# Design review: a minibinder against a MarR family regulator

The site posed a problem of mixed chemistry: its hydrophobic side chains lay scattered among amides, hydroxyls and charges, across both helices and loops. A binder had to cover the nonpolar patches without burying polar groups away from their partners. The target was a DNA-binding MarR family transcriptional regulator from Methanococcus voltae, and the binder was a helical protein of 94 residues.

Target sequence: MKYTPNDLISHYIYLIHLELNILNNSLLKDCEITSSQFRVLSCLWVKDGLTQSEIHEYLGIKPSSISGLIDCLEKKGFLKRVVDKEDARINRIYLTEKSSEFKECCWEKAIGLNNDILEGFDEQEKEEVKKILVKLYDNVHKRLLNHDK

Starting design: SSELEERAEERYDELESTLEEVGDALDEAEEDADDAEESEIAQLRFDADEFQDALVGIRDLGGGADDETFERLASIAGYYRDQANELLERVRSR

In silico complex, binder last:
């Protein structure tokens, strides 16, 4: 075989994601949350009152893993479960004041890491990297939409 | 070559064996964990599962990764093993 995993762009996307997860865990240590917990909070900071299923859809992670993340954040006081007023079978996940007060600090840390990984890039290169990544994302998304057809 | 493919498979097997140890340690810790520890277990299980899915994807591409890639993968697997063992030890010491 002439090809190895190193010949594929997807290989580097995997490695970058895995190592960023570890770096984000270290960065968020002082905030008493993990990278995955931050991803859940980030989802709700965009749109509050999501169900667990909607959070799963946004993040693309296993439902059982989401339940544990939400339980931990609720025990830490960052989230609360509220029964939907119109359908008692539905629980919606809301941010508490604790999570809102700390949002800015967490985003500052995330922006700091984002800037660190772009070290050595000039401003035009930073814009080009973003455009390339968005294009790759769009191509993958198109393929996913056609997967079941 | 067949020899290089055999070495790569052994290295992938070692990585997956390490991840099995992570799962076993987390399963054991969960039996006696308090609520805070249950949340830590769930988080660590999520992160390790994500790594395992990525590892399966890399392995399925075929061939061997280069030495640098295997070293990075081993470092990641070691990180999760160390975290799981530290958590299990905390649970046991209570």
């Amino acid at each position: 075989m002439k090809y190895t995993p190193n010949d594929l762009i997807s290989h580097y996307i995997y490695l970058i994601h895995l190592e960023l997860n570890i770096l984000n865990n270290s960065l968020l240590k002082d905030c008493e949350i993990t990278s995955s917990q931050f991803r859940v909070l980030s989802c709700l900071w965009v749109k509050d009152g999501l169900t667990q299923s909607e959070i799963h859809e946004y993040l693309g992670i296993k439902p059982s893993s989401i339940s544990g993340l939400i339980d931990c954040l609720e025990k830490k006081g960052f989230l609360k479960r509220v029964v939907d007023k119109e359908d008692a079978r539905i629980n919606r996940i809301y941010l508490t004041e604790k999570s809102s007060e700390f949002k800015e600090c967490c985003w500052e840390k995330a922006i700091g890491l984002n800037n660190d990984i772009l070290e050595g890039f000039d401003e035009q290169e930073k814009e080009e990297v973003k455009k390339i990544l968005v294009k790759l994302y769009d191509n993958v998304h198109k393929r996913l939409l056609n997967h079941d057809k | 070559s067949s020899e290089l493919e055999e070495r790569a498979e052994e290295r992938y097997d070692e990585l997956e064996s390490t991840l099995e140890e992570v799962g076993d340690a987390l399963d054991e810790a969960e039996e006696d964990a308090d609520d805070a520890e249950e949340s830590e277990i769930a988080q660590l299980r999520f992160d390790a599962d994500e790594f395992q899915d990525a590892l399966v994807g890399i392995r399925d591409l075929g061939g061997g990764a280069d030495d640098e890639t295997f070293e990075r993968l081993a470092s990641i697997a070691g990180y999760y093993r160390d975290q799981a063992n530290e958590l299990l030890e905390r649970v046991r010491s209570r």

Every structure and every change in binding described here was computed, and none was measured. Each mutant was made from and compared with the reference, the best design up to that point. Substitutions are always in the binder, and target residues are marked as such.

Mutant 1. E50Y+I58L changed two residues on helix 2. E50 had hydrogen-bonded to target H17 and formed a salt bridge with target R39, while I58 lay against target P5 and H11. Predicted affinity was lower. No reliable pose emerged, but a neutral tyrosine could not have kept the salt bridge, which may have contributed.

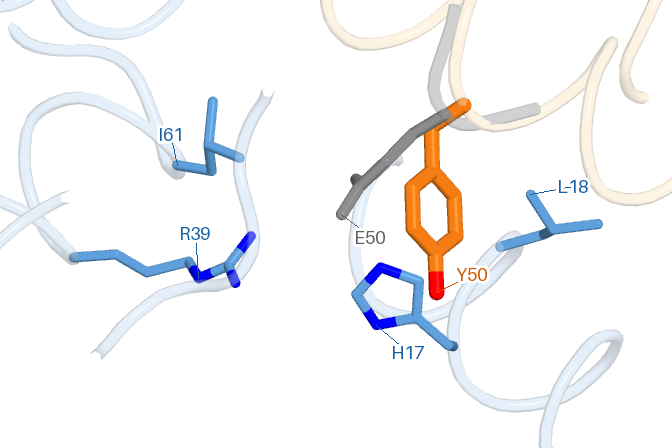
E50Y beside target H17, L18, R39 and I61, with the old side chain gray, the new one orange and target residues blue. The close-ups each come from a single predicted structure, whose polar contacts are dashed; the text goes by what most predictions agree on, which may be fewer bonds.

Mutant 2. E50Y+D53L+A65V replaced the same glutamate, along with D53, which grazed target K62, and loop residue A65, which grazed target P5 and N6. The modelled interaction got weaker, and the binder could not be placed with confidence. Removing two carboxylates near the target's basic R39 and K62 was a plausible cost.

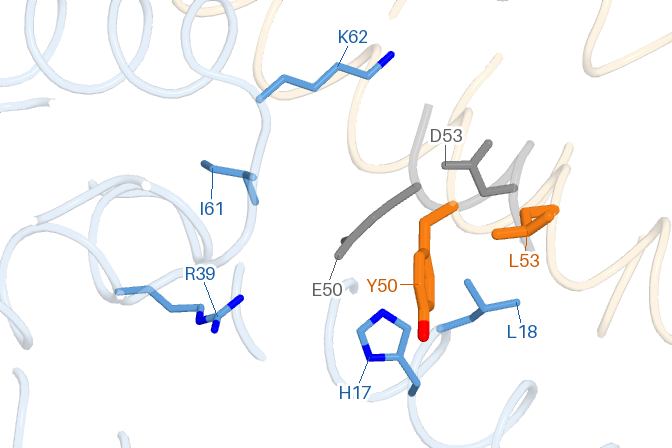
E50Y and D53L with target H17, L18, R39, I61 and K62.

Mutant 3. In D49Q+T69N, the original aspartate had only brushed target K62, whereas the threonine on helix 3 hydrogen-bonded to target N6 and rested on target H11. The pair was expected to hurt binding. The new geometry was uncertain, though asparagine lacks the methyl group that may have helped threonine fit against the histidine.

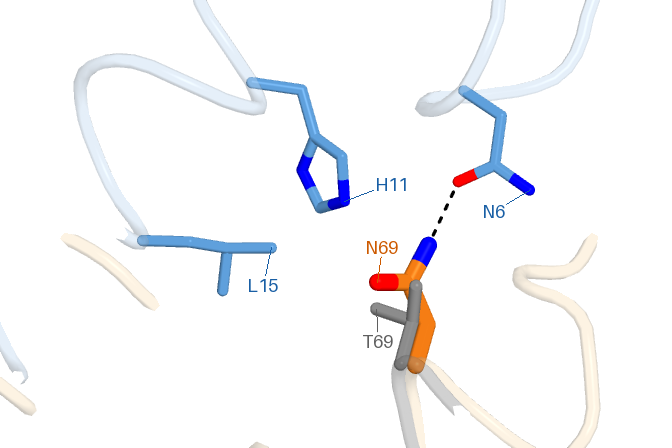
T69N with target N6, H11 and L15.

Mutant 4. S39G+G63F+R72F altered a helix 2 serine touching target C72, a loop glycine near the target's N-terminus, and a helix 3 arginine paired with target E19. Predicted binding was weaker. Without a trustworthy pose, the lost charge pair, a bulkier loop and a helix loosened by glycine all remained possible causes.

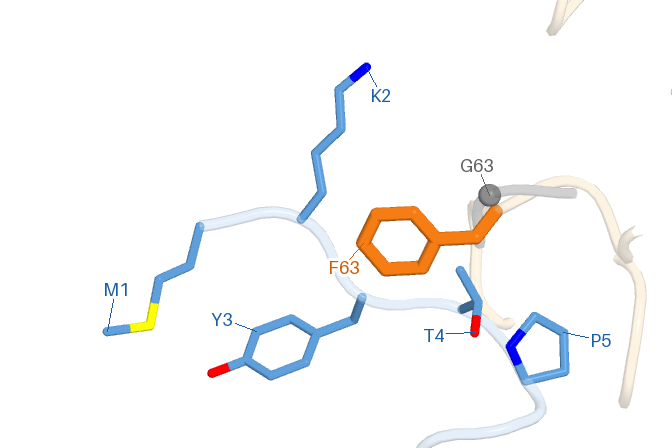
G63F with target M1, K2, Y3, T4 and P5.

Mutant 5. A42L+L73K replaced a helix 2 alanine sitting against target G68 and a helix 3 leucine in marginal contact with target L15. By the model, this mutant was less likely to bind. Its contacts could not be assigned. Leucine may have been too large for the close approach to glycine, or lysine may have disturbed the binder's own packing.

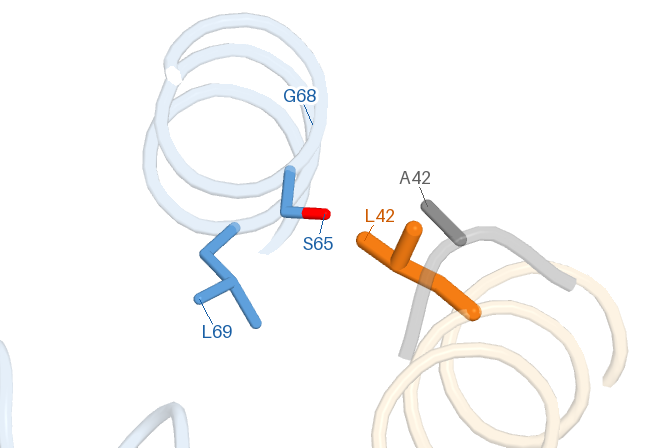
A42L with target S65, G68 and L69.

Mutant 6. Q43N+G64P+A65P shortened a helix 2 amide that hydrogen-bonded to target T34 and S36, and replaced two loop residues that skimmed the target's T4 to N6 stretch. Predicted affinity was higher, and this became the reference. N43 bonded to target T34 and Q37, P65 settled against target P5, and binder D66 gained a hydrogen bond to target N6. The prolines may have stiffened the loop in a useful shape, although their effect was not separated from that of N43.

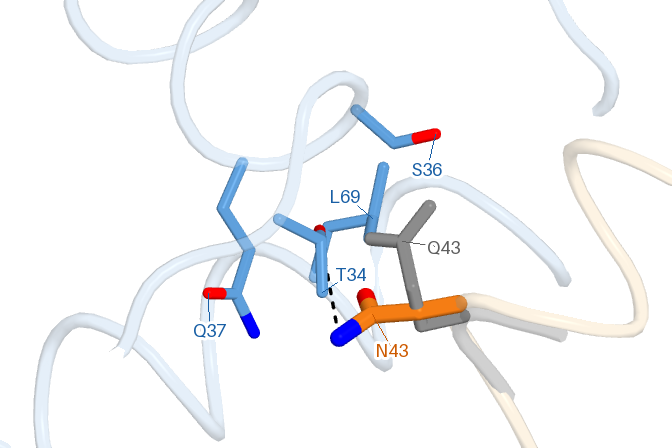
Q43N with target T34, S36, Q37 and L69.

Mutant 7. E50S+G63Q changed a glutamate now bonded to target H17, N21 and R39, and a glycine whose backbone hydrogen-bonded to that of target Y3. The modelled interaction got much weaker, with no dependable pose. Serine has neither the reach nor the charge of glutamate, and the loop may have needed glycine's backbone freedom.

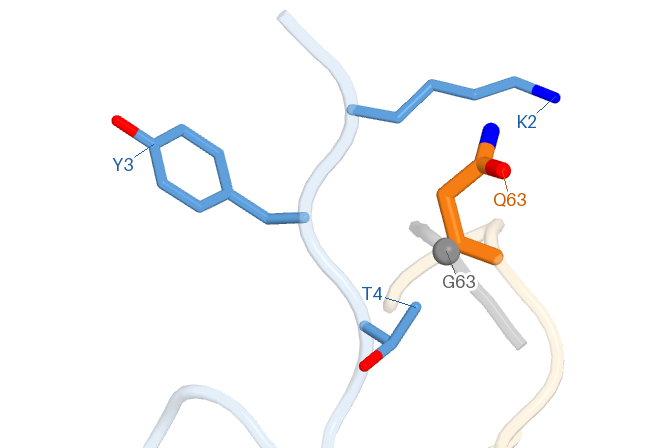
G63Q with target K2, Y3 and T4.

Mutant 8. Before I58T+P64E+T69Q, I58 rested on target P5, P64 skimmed target T4 and P5, and T69 hydrogen-bonded to target N6 and H11. Predicted binding was far weaker. The complex was too uncertain to interpret, but a more polar residue at 58 and a longer one at 69 could both have fitted the target's N-terminal region poorly.

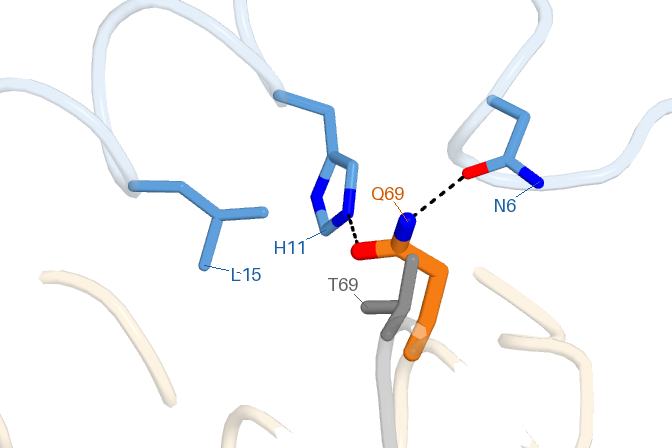
T69Q with target N6, H11 and L15.

Mutant 9. S39L+L61E exchanged the serine against target C72 and a helix 2 leucine against target P5 and L8. Predicted affinity was about the same, and the reference stood. L39 spread across target G68, L69 and C72, while E61 kept only a faint contact with target P5. A gain at one end of the helix may have offset a loss at the other.

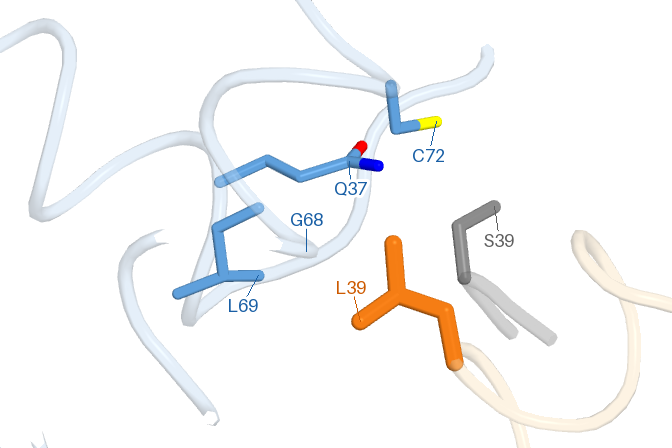
S39L with target Q37, G68, L69 and C72.

Mutant 10. E38Q+D49Q+I58V neutralized two helix 2 acids, one grazing target K75 and the other now salt-bridged to target K62, and trimmed the isoleucine on target P5. The combination was expected to hurt. Neither glutamine held a lasting contact. V58 still met target P5, but E50 lost its packing against target H17 and T69 its bond to target H11, suggesting a looser fit on top of the missing salt bridge.

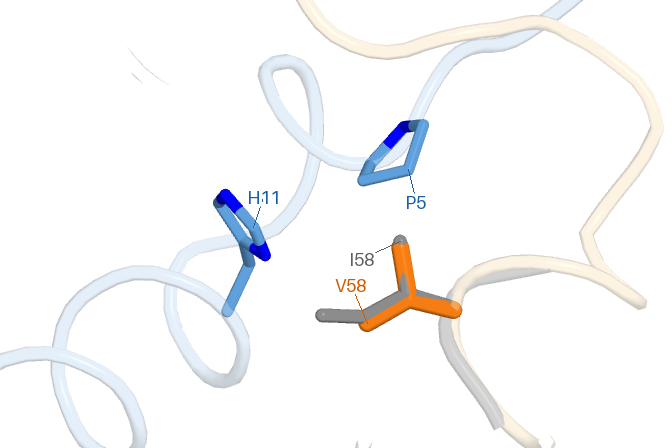
I58V with target P5 and H11, the old binder laid onto the new pose.

Mutant 11. S39D+F46Q+D47L rearranged the polarity of helix 2. S39 had touched target C72, F46 had covered target S36, R39, I61 and S65, and D47 had hydrogen-bonded to target N25 and S36. The modelled interaction got stronger, and all three substitutions were carried forward. L47 lay against target N21 and N25, while D39 made only glancing contacts and Q46 no stable ones. Binder N43 and Y79 gained bonds to target N25, and binder Q83 to target K29. Better seating around target N25 may have outweighed the loss of the aromatic ring.

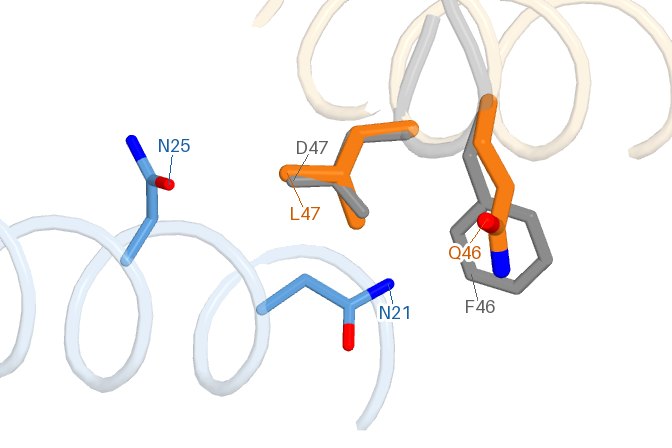
F46Q and D47L with target N21 and N25, the old binder laid onto the new pose.

Mutant 12. D39E+N43D+E50T changed the aspartate lying loosely by target T34, Q37 and L69, the asparagine bonded to target N25, and the glutamate bonded to target H17 and N21. Predicted affinity was lower. E39 gained a hydrogen bond to target Q37, and D43 bonded to target T34, S36 and the backbone of S35. T50 scarcely reached the glutamate's former partners, a loss the new bonds apparently did not repay.

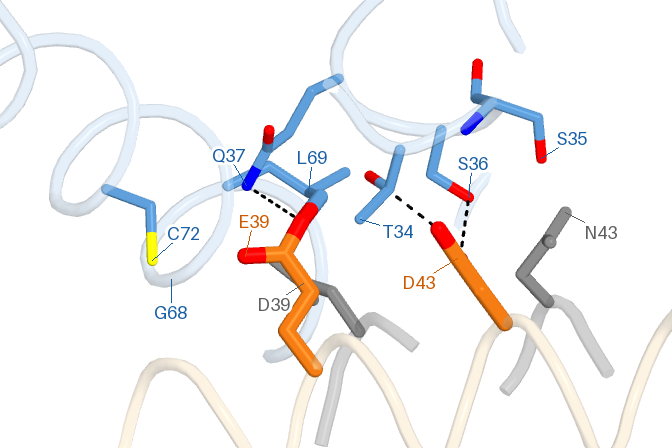
D39E and N43D with target T34, S35, S36, Q37, G68, L69 and C72.

Mutant 13. P65D+E86Y replaced the loop proline against target P5 and a helix 3 glutamate paired with target K29. The model made this mutant much less likely to bind. D65 only brushed target T4 and N6, and Y86 found no steady partner. Binder I58 also came off target P5, and D66 lost its bonds to target N6, consistent with P65 having organized its neighbours. The lost salt bridge could also have mattered.

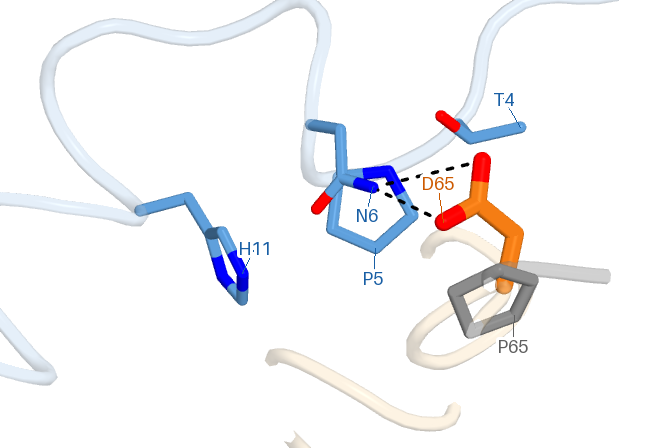
P65D with target T4, P5, N6 and H11.

Mutant 14. In N43S+L44S+Q83W, the asparagine had bonded to target N25, the leucine had no persistent target contact, and the helix 3 glutamine had bonded to target K29. Predicted binding was essentially unchanged, so the reference was kept. S43 grazed target T34, S35 and S36, and W83 leaned on target N25. Its packing may have compensated for the lost hydrogen bonds.

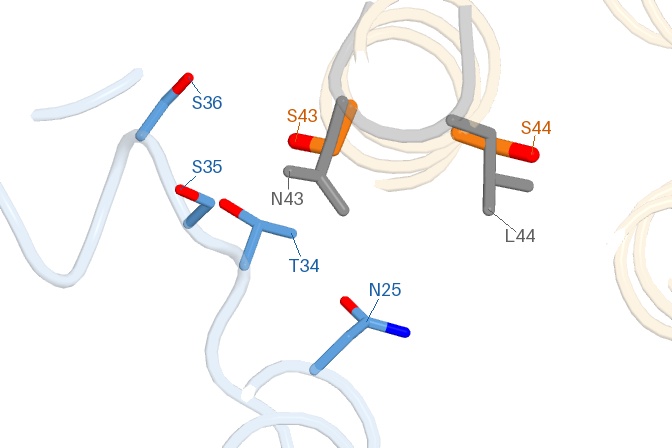
N43S and L44S with target N25, T34, S35 and S36.

Mutant 15. L47I+I58S+L61S changed the leucine on target N21 and N25, the isoleucine on target P5, and the leucine on target P5 and L8. Predicted affinity was far lower. Both serines merely skimmed the target's N-terminal region. Binder E50, F51 and A54 picked up contacts with target Y14, which I47 also grazed, while contacts with target L18, N21 and N25 were lost. Helix 2 appeared to have slipped, perhaps for lack of hydrophobic anchoring.

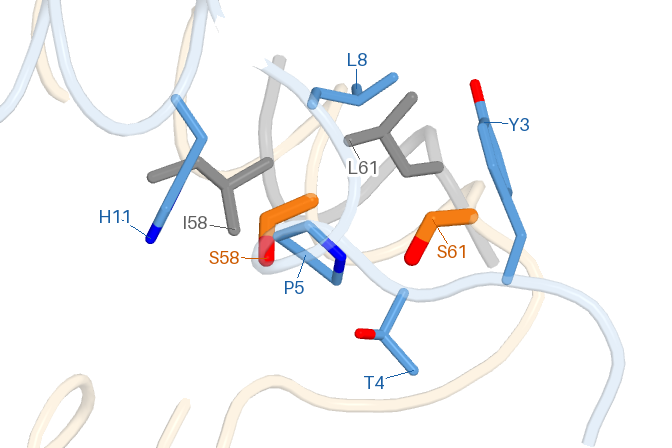
L61S and I58S with target Y3, T4, P5, L8 and H11.

Mutant 16. Q46I+L61I put isoleucines in place of a glutamine with no stable partner and the leucine on target P5 and L8. Predicted binding was much stronger, making this the reference. I46 nestled against target I61, S65 and L69, and binder I61 covered target T4, P5 and L8. Salt bridges formed from D39 to target K76 and from E50 to target R39, and G63 regained its backbone bond to target Y3, although bonds to target H17 and K29 were lost. Filling the largely nonpolar patch opposite position 46 probably helped, but neither substitution was tested alone.

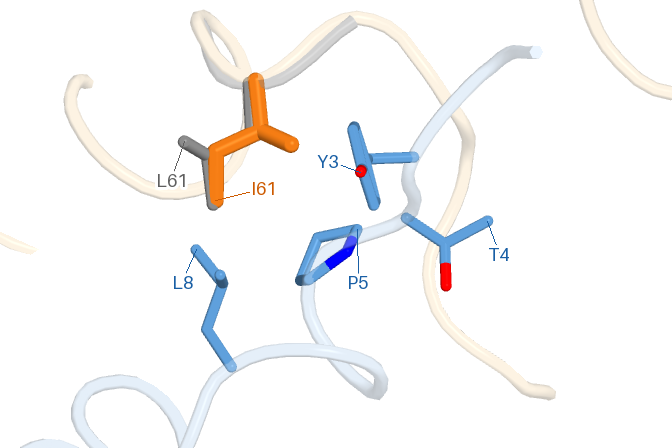
L61I with target Y3, T4, P5 and L8, the old binder laid onto the new pose.

Mutant 17. E40M+L47F+L73K replaced the leucine against target N21 and N25, plus E40 and L73, which lightly touched target T34 and L15 respectively. These substitutions were expected to hurt greatly. M40 remained peripheral, F47 kept target N21 but not N25, and K73 lay against target L15. Binder A54 left target L18, and binder I61 left target T4 and P5. The larger ring may have levered helix 2 away, though L73K, shared with mutant 5, was also suspect.

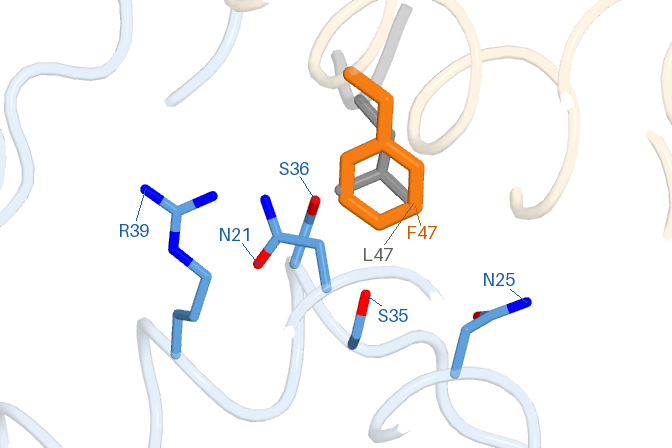
L47F with target N21, N25, S35, S36 and R39.

Mutant 18. I46E+I58R introduced charges where one isoleucine met target I61, S65 and L69 and the other met target P5. The modelled interaction got far weaker. E46 held no steady contact, R58 lay against target H11 and Y14, and the salt bridges from D49 to target K62 and from E50 to target R39 disappeared. A carboxylate is costly to bury against aliphatic side chains, which likely contributed.

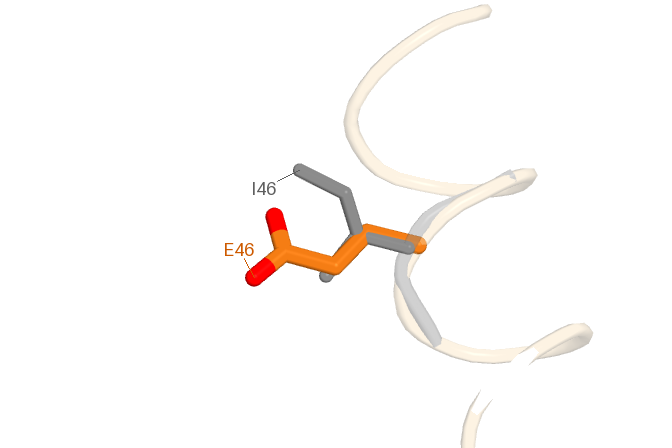
I46E, with the old binder laid onto the new pose and no target residue close enough to be drawn.

The best design was mutant 16, which differed from the start by S39D+Q43N+F46I+D47L+L61I+G64P+A65P. Its predicted binding was far stronger than that of the starting design, and its interface was modelled with confidence.

Final design: SSELEERAEERYDELESTLEEVGDALDEAEEDADDAEEDEIANLRILADEFQDALVGIRDIGGPPDDETFERLASIAGYYRDQANELLERVRSR

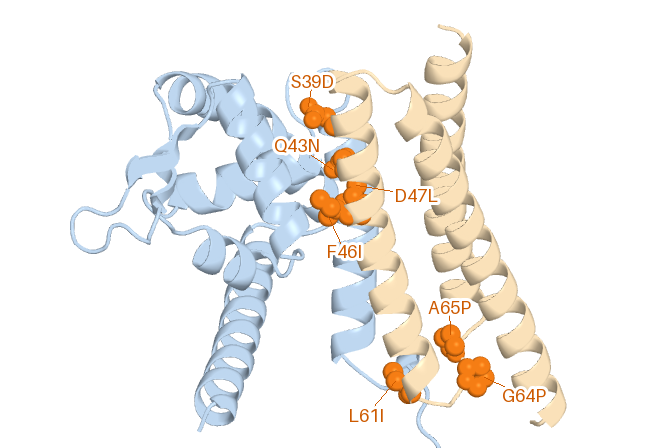
The whole final complex, with the target pale blue, the binder pale orange and side chains that differ from the start as orange spheres.

Every mutant combined substitutions, so the preferences at single positions are inferences. The predictions favored aliphatic side chains along helix 2: isoleucine at 46 against target I61 and L69, leucine at 47 against target N21 and N25, and isoleucines at 58 and 61 around target P5. In the loop they favored G63, P64 and P65, with D66 bonding to target N6. Binder F51, A54, I76 and Y79 covered target L18 and I22 but were never varied.

Among polar residues, the predictions favored a long acid at 50 for target N21 and R39, threonine at 69 for target N6 and H11, and complementary charges such as D49 for target K62 and R72 for target E19. Positions 39 and 43 appeared more tolerant. Every mutant that replaced E50, I58, G63 or T69 had weaker predicted binding. The model also argued against an acid at 46 or 65, a β-branched or aromatic residue at 47, and lysine at 73.